Student: What is the starting design, and how does it sit on its target?

The target, a phage gp6-like head-tail connector protein from Paraburkholderia: MSTPAYEIVSIDDAKKWMRVDGTAMEADIELALAGATASVYAYLKRPAPYSESDPAPANVVQAIVLLAGMFIRDPDIADASSWQAGYLPAPIVSILYPLRDPALS

The starting design, a 77-residue minibinder: SEKEKIKKLLKEMKEKIEDPGGLTSILKELIEIFEGNPKYFSVIKTLEILIKYVKEKGKPSKSLISLVINIIYQLLN

The two are predicted to dock like this:
Amino acid sequence: MSTPAYEIVSIDDAKKWMRVDGTAMEADIELALAGATASVYAYLKRPAPYSESDPAPANVVQAIVLLAGMFIRDPDIADASSWQAGYLPAPIVSILYPLRDPALS
Amino acid sequence: SEKEKIKKLLKEMKEKIEDPGGLTSILKELIEIFEGNPKYFSVIKTLEILIKYVKEKGKPSKSLISLVINIIYQLLN
Repeated sequence: MSTPAYEIVSIDDAKKWMRVDGTAMEADIELALAGATASVYAYLKRPAPYSESDPAPANVVQAIVLLAGMFIRDPDIADASSWQAGYLPAPIVSILYPLRDPALS
Repeated sequence: SEKEKIKKLLKEMKEKIEDPGGLTSILKELIEIFEGNPKYFSVIKTLEILIKYVKEKGKPSKSLISLVINIIYQLLN
């Protein structure tokens, strides 16, 4: 029996945020979302995935959409390799920072 | 060792960007190694999507390949 896959950001929602019509960009968007999701998990040091019972908070959703959008809008930016070395762009870090400091929850 | 096998495959990924069949084979090997290990949960889906991407587009951008490689290196440590 398969369990429905939980998606932090669906491709349909990502397409709406990025204002992309049709199916031509779907493969690029899917890969960008997957890479963004994995990068955010690595940044947060999550031991397990978000799920229906432990869903991603809105700021994680926002971070993934923005990071994936950066890949889509400028997939070959000259500095991509430096920020892809395991560090996230400053706007993404700012969004995720509250999750890295759970003592304030 | 498993870490050394993974590192060899990552080096081969960089070399095989222009070879969709070779790249797909490497990605499948990585998925096999990572299956069942919760440590790698976030990257297995990315590898599966990358295989699908290669089938549809032929080759991914170098920046996306580098991103996947960097995530795996982070997880190895």

Tutor: Its third and fourth helices lie against the target helix carrying Leu31, Ala34 and Ala38, and also reach the target's Phe71. All structures and binding effects here are computed predictions, not experimental findings.

Student: The first step swaps P38E and L75I, at binder loop and fourth-helix positions with no steady target contact. Does it qualify as an improvement?

Tutor: It qualifies; predicted binding goes up, and both swaps stay. Neither new residue holds onto the target. The binder's Ser42 gains a hydrogen bond to the backbone of target Ala38, so any benefit seems indirect.

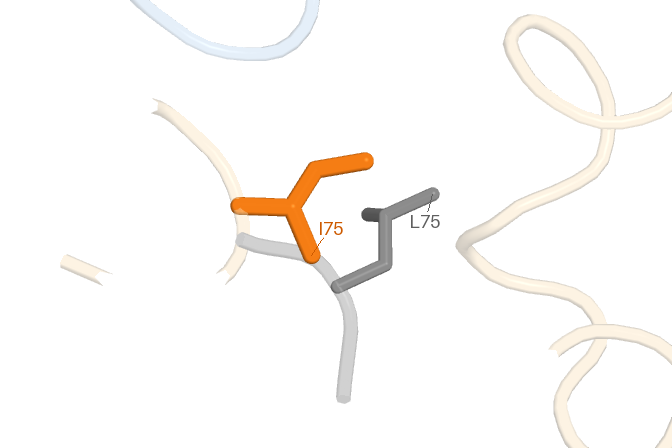
L75I, with no target residue close enough to draw; close-ups show old side chains gray, new ones orange and target residues blue. Throughout, dashed lines are the polar contacts of just the one model drawn; the discussion ignores those that don't recur across predictions.

Student: Next come S61K and L64M. Loop residue Ser61 has no steady partner, while Leu64, in the fourth helix, touches the target's Leu31 and Ala32. What is your estimate?

Tutor: Binding strengthens, by this estimate, and both carry forward. Lys61 forms a salt bridge with target Asp28, and Met64 lies against target Asp28 and Leu31. Charge pairing plausibly helps, though the swaps share the credit.

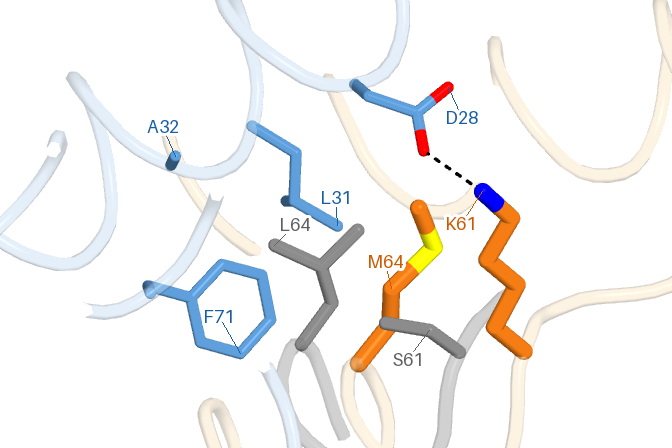
L64M and S61K with target Asp28, Leu31, Ala32 and Phe71.

Student: Judge F41S with L67Y. The binder's Phe41, in the third helix, currently lacks steady contact; Leu67, in the fourth, touches target Gly35, Phe71 and Trp83. Does binding drop?

Tutor: No, the prediction holds about steady, and neither is kept. Ser41 finds no partner. Tyr67 adds hydrogen bonds to the target backbone at Ala32 and Ala36, but the binder's Lys52 loses its salt bridge to target Glu30, so gains and losses may cancel.

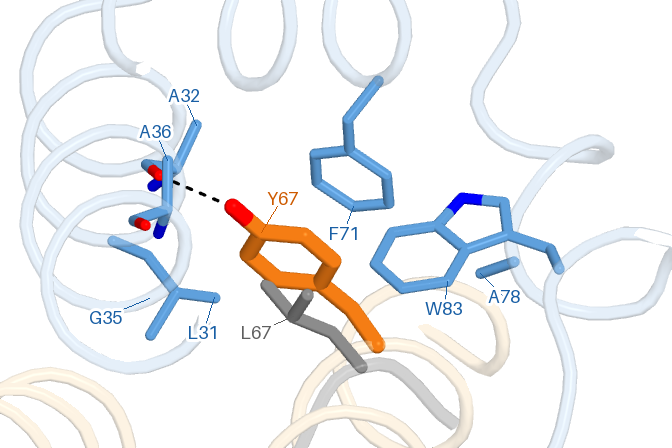
L67Y with target residues including Ala32, Gly35, Ala36 and Phe71.

Student: What about Y53R with L67I? Third-helix Tyr53 touches target Ala27 and hydrogen-bonds to target Asp28, while Leu67 sits as before. Does binding go down?

Tutor: Yes, predicted binding goes far down. Arg53 makes a salt bridge with target Asp28, but Ile67 trades target Gly35 and Trp83 for Ala78. A new charge pair apparently cannot make up for the lost ring, the altered packing, or both.

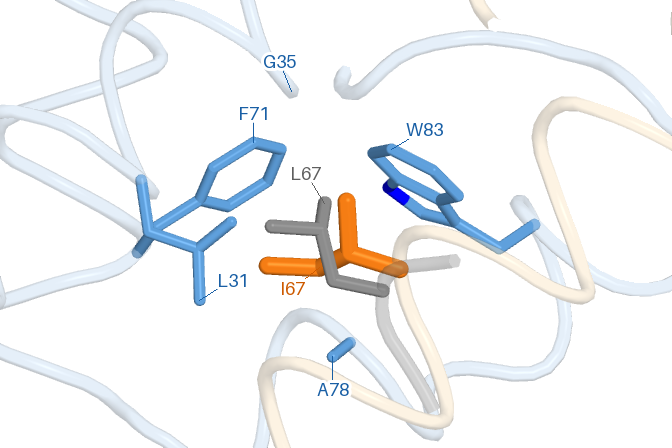
L67I with target Leu31, Gly35, Phe71, Ala78 and Trp83.

Student: Is L67I bad news alongside Q74P? Fourth-helix Gln74 rests against the target's Ser39, Ala42 and Gly86.

Tutor: Yes, modelled binding suffers. On the target, Ile67 retains only Phe71, and Pro74 only Gly86. Proline can disrupt a helix, so isoleucine need not be the culprit.

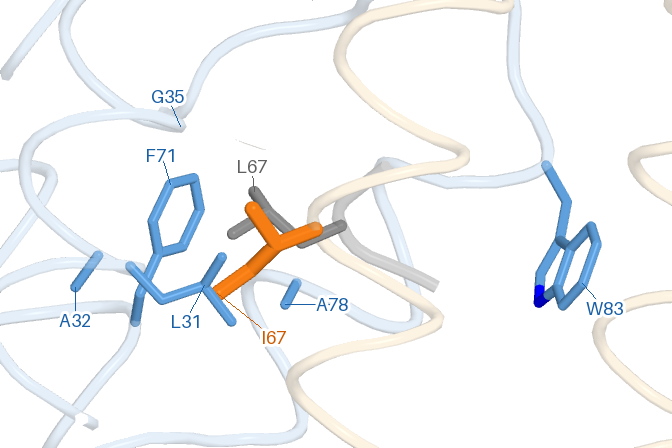
L67I with target residues including Gly35, Phe71 and Trp83.

Student: Take F41Y, at the unengaged Phe41, and L67V, at the leucine touching target Gly35, Phe71 and Trp83. Is binding raised, lowered or preserved?

Tutor: Roughly preserved in the prediction, so the best design so far stands. Tyr41 only grazes target Ala5, while Val67 keeps target Gly35 and Phe71. Both level variants at 67 retain Gly35 and both isoleucine variants lose it, which hints that covering this glycine helps.

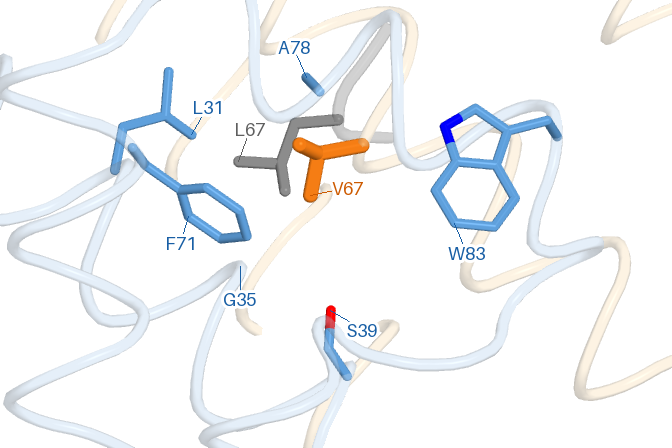
L67V with target residues including Gly35, Phe71 and Trp83.

Student: In the third helix, Thr46 touches target Ala34 and hydrogen-bonds to its backbone, and Ile49 contacts target Glu30 and Leu31. Do T46D and I49V qualify as an improvement?

Tutor: They qualify; computed binding goes up, and both are kept. The binder shifts. Asp46 still touches target Ala34, without the hydrogen bond, and Val49 now reaches it too. The binder's Tyr53 and Lys61 gain contact with target Leu31. Perhaps the smaller valine lets the helices settle differently, but neither swap is tested alone.

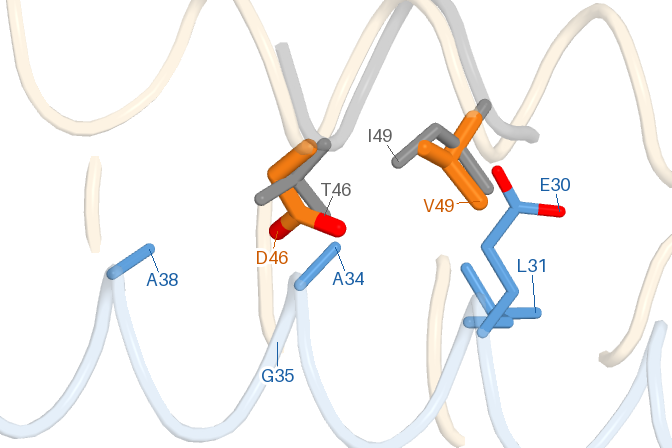
T46D and I49V with target Glu30, Leu31, Ala34, Gly35 and Ala38.

Student: What is your estimate for D46I with S63H? Asp46 touches target Ala34, and fourth-helix Ser63 touches target Pro75.

Tutor: Binding weakens, by this estimate. Ile46 spreads onto target Gly35 and Ala38, and His63 stays on target Pro75. However, the binder's Lys61, Met64 and Leu67 each lose a contact, suggesting that added bulk unseats them.

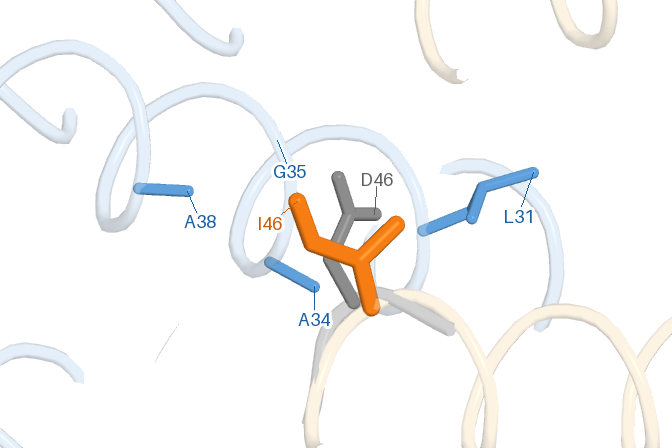
D46I with target Leu31, Ala34, Gly35 and Ala38.

Student: Judge S42A with V49A. Third-helix Ser42 touches target Tyr41, and Val49 spans target Glu30, Leu31 and Ala34. Does binding drop?

Tutor: Yes, it is predicted to drop. Ala42 picks up target Ala38, but Ala49 reaches only target Leu31. Alanine is probably too small to cover valine's patch.

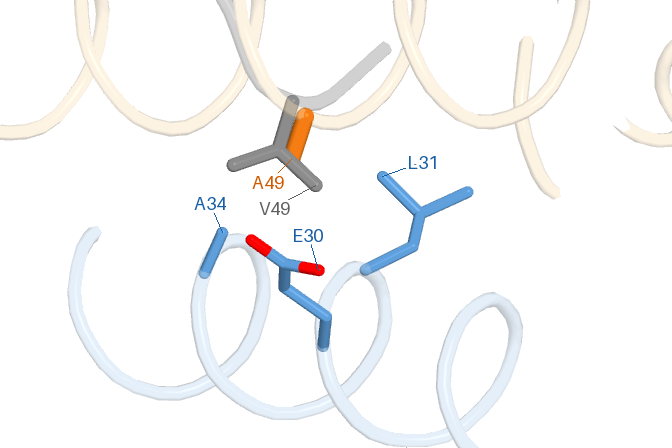
V49A with target Glu30, Leu31 and Ala34.

Student: Third-helix Lys52 forms a salt bridge with target Glu30, and Lys61 forms one with target Asp28 while touching target Leu31. After K52G and K61Y, does binding go down?

Tutor: Yes, sharply in the prediction, and no reliable bound arrangement emerges. Removing both positive partners of that acidic patch is a likely cause, though glycine may also loosen the helix.

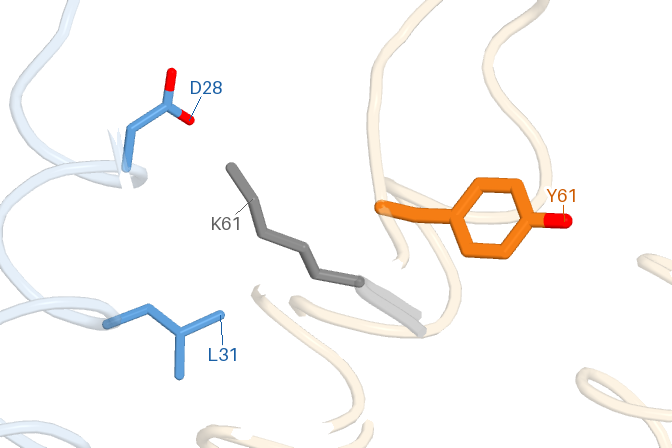
K61Y with target Asp28 and Leu31.

Student: Are F41I and K57E bad news? The binder's Phe41 now nestles against target Tyr41 and the loop from Arg46 to Pro49, while third-helix Lys57 brushes target Ala27.

Tutor: Yes, predicted binding suffers badly, and the binder cannot be placed with confidence. Isoleucine may fit that loop less well than a flat ring, or Glu57 may be repelled by the target's nearby acids.

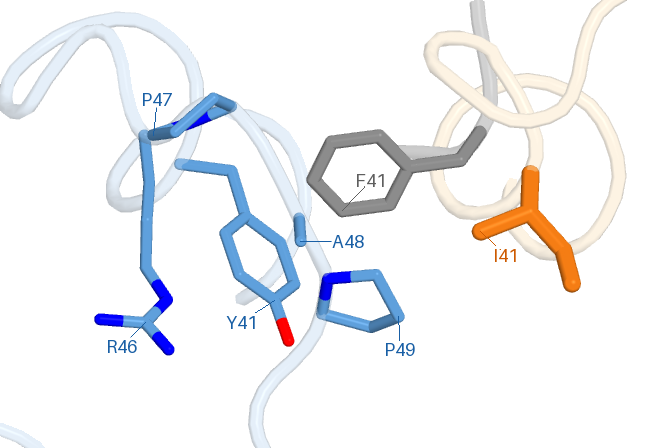
F41I, laid onto the earlier design's pose, with target Tyr41 and Arg46 through Pro49.

Student: Ser63 touches target Pro75, and Met64 touches target Leu31 and Phe71. Do S63L and M64W raise, lower or preserve binding?

Tutor: They lower it, as modelled. Leu63 adds target Ala78 and Trp64 adds target Ala32, but the binder's Lys61 loses both its salt bridge and its contact with target Leu31. The larger side chains may crowd it out.

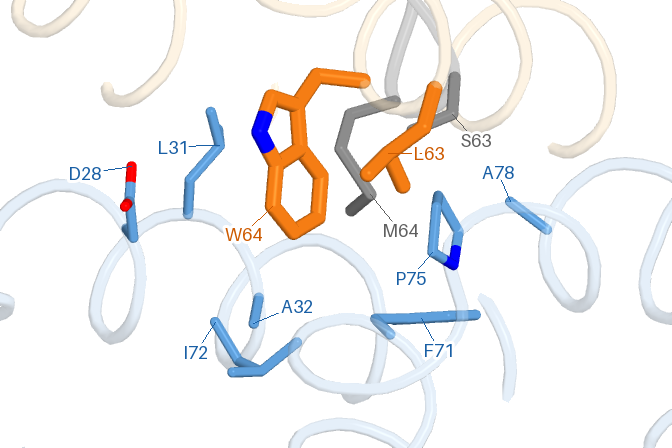
M64W and S63L with target residues including Asp28, Leu31, Phe71 and Pro75.

Student: The binder's Phe41 and Ser42 both touch target Tyr41, and Phe41 also meets the loop beyond. Do F41W and S42M qualify as an improvement?

Tutor: They don't; expected binding goes down. Trp41 adds hydrogen bonds to the target backbone at Arg46 and Pro47, and Met42 stays on target Tyr41. Farther away, the binder's Lys52, Lys61 and Met64 each lose a packing contact, which may outweigh those bonds.

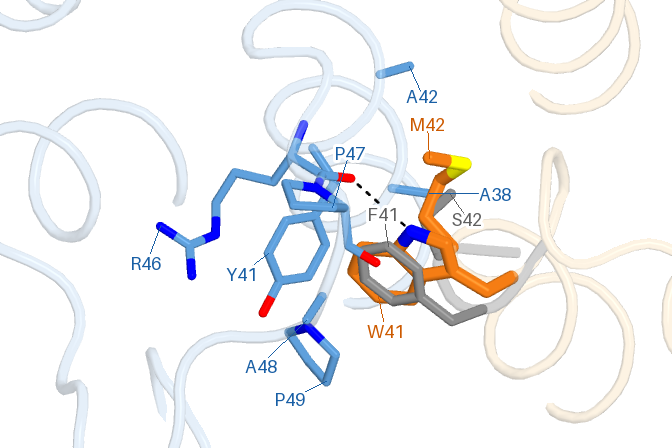
F41W and S42M with target residues including Tyr41, Arg46 and Pro47.

Student: What is your estimate for S66H with Q74W? In the fourth helix, Ser66 has no steady partner, and Gln74 now only skims target Ala42 and Gly86.

Tutor: Binding is about preserved, by this estimate, and neither is kept. His66 hydrogen-bonds to target Asp79. Trp74 bonds to the backbone of target Ala42 and lies against target Lys45, Ala85 and Gly86. These contacts don't explain the absence of a gain.

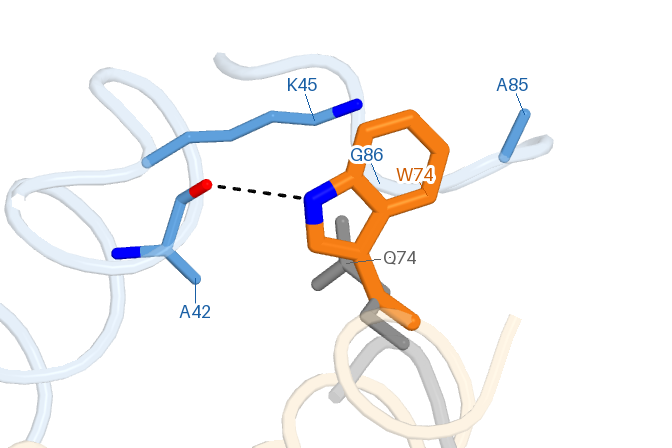
Q74W with target Ala42, Lys45, Ala85 and Gly86.

Student: Judge D46E with Y53D. Asp46 touches target Ala34, while Tyr53 covers target Ala27, Asp28 and Leu31 and hydrogen-bonds to that aspartate. Does binding drop?

Tutor: Yes, it drops in the prediction. Glu46 extends to target Gly35 and Ala38, while Asp53 puts a negative charge beside target Asp28. That aspartate gains the binder's Lys57 as a partner but loses Lys61. Repulsion and the missing ring are plausible causes.

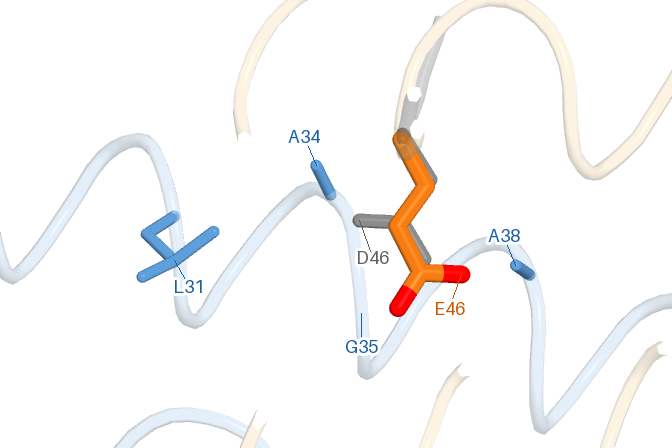
D46E with target Leu31, Ala34, Gly35 and Ala38.

Student: Val49 sits on target Glu30, Leu31 and Ala34, and fourth-helix Ile71 on target Ala38 and Ser39. After V49K and I71F, does binding go down?

Tutor: Yes, predicted binding falls steeply, leaving no trustworthy placement. Burying a lysine charge or forcing a ring against those small target residues could each be responsible.

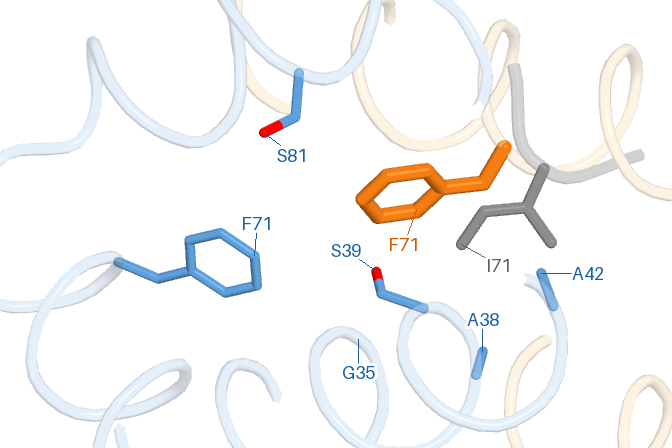
I71F, laid onto the earlier design's pose, with target residues including Gly35, Ala38 and Ser39.

Student: Which design comes out best overall?

Tutor: The one carrying P38E, L75I, S61K, L64M, T46D and I49V. It is predicted to bind far better than the start, with a confidently modelled interface.

Its sequence: SEKEKIKKLLKEMKEKIEDPGGLTSILKELIEIFEGNEKYFSVIKDLEVLIKYVKEKGKPKKSMISLVINIIYQILN

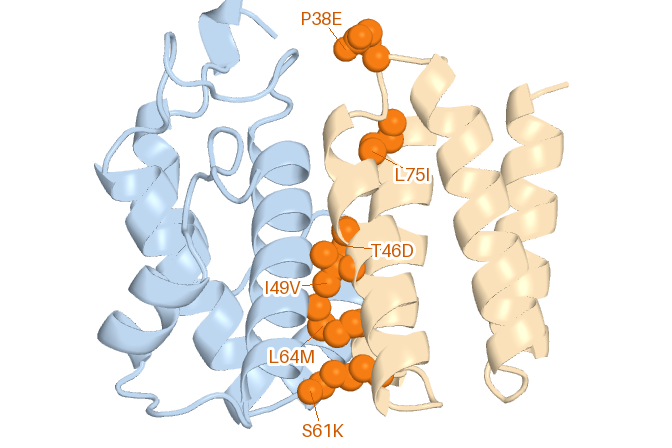
The final complex, with the target pale blue, the binder pale orange and side chains that differ from the start as orange spheres.

Student: So what does this target want from a binder?

Tutor: Since the swaps come in pairs, preferences at single positions are inferences. The predictions favor moderately sized hydrophobic side chains in the middle: Val49, Leu50 and Met64 around target Leu31, Leu67 on target Gly35 and Phe71, and Ile71 on target Ala38 and Ser39. At one end, they favor Lys52 and Lys61 opposite target Glu30 and Asp28, with Tyr53 supplying a ring and a hydrogen bond. At the other, Phe41 suits target Tyr41 and its neighboring loop in the final pose, although an earlier design tolerates serine or tyrosine there.

They also favor keeping binder positions 42, 46 and 63 compact. They argue against acids at 53 or 57, losing both bridging lysines, alanine or lysine at 49, isoleucine at 67, proline at 74, and large rings at 64 or 71. Extra contacts alone bring no reliable predicted gain, especially when those around the target's Asp28, Glu30 and Leu31 are lost in exchange.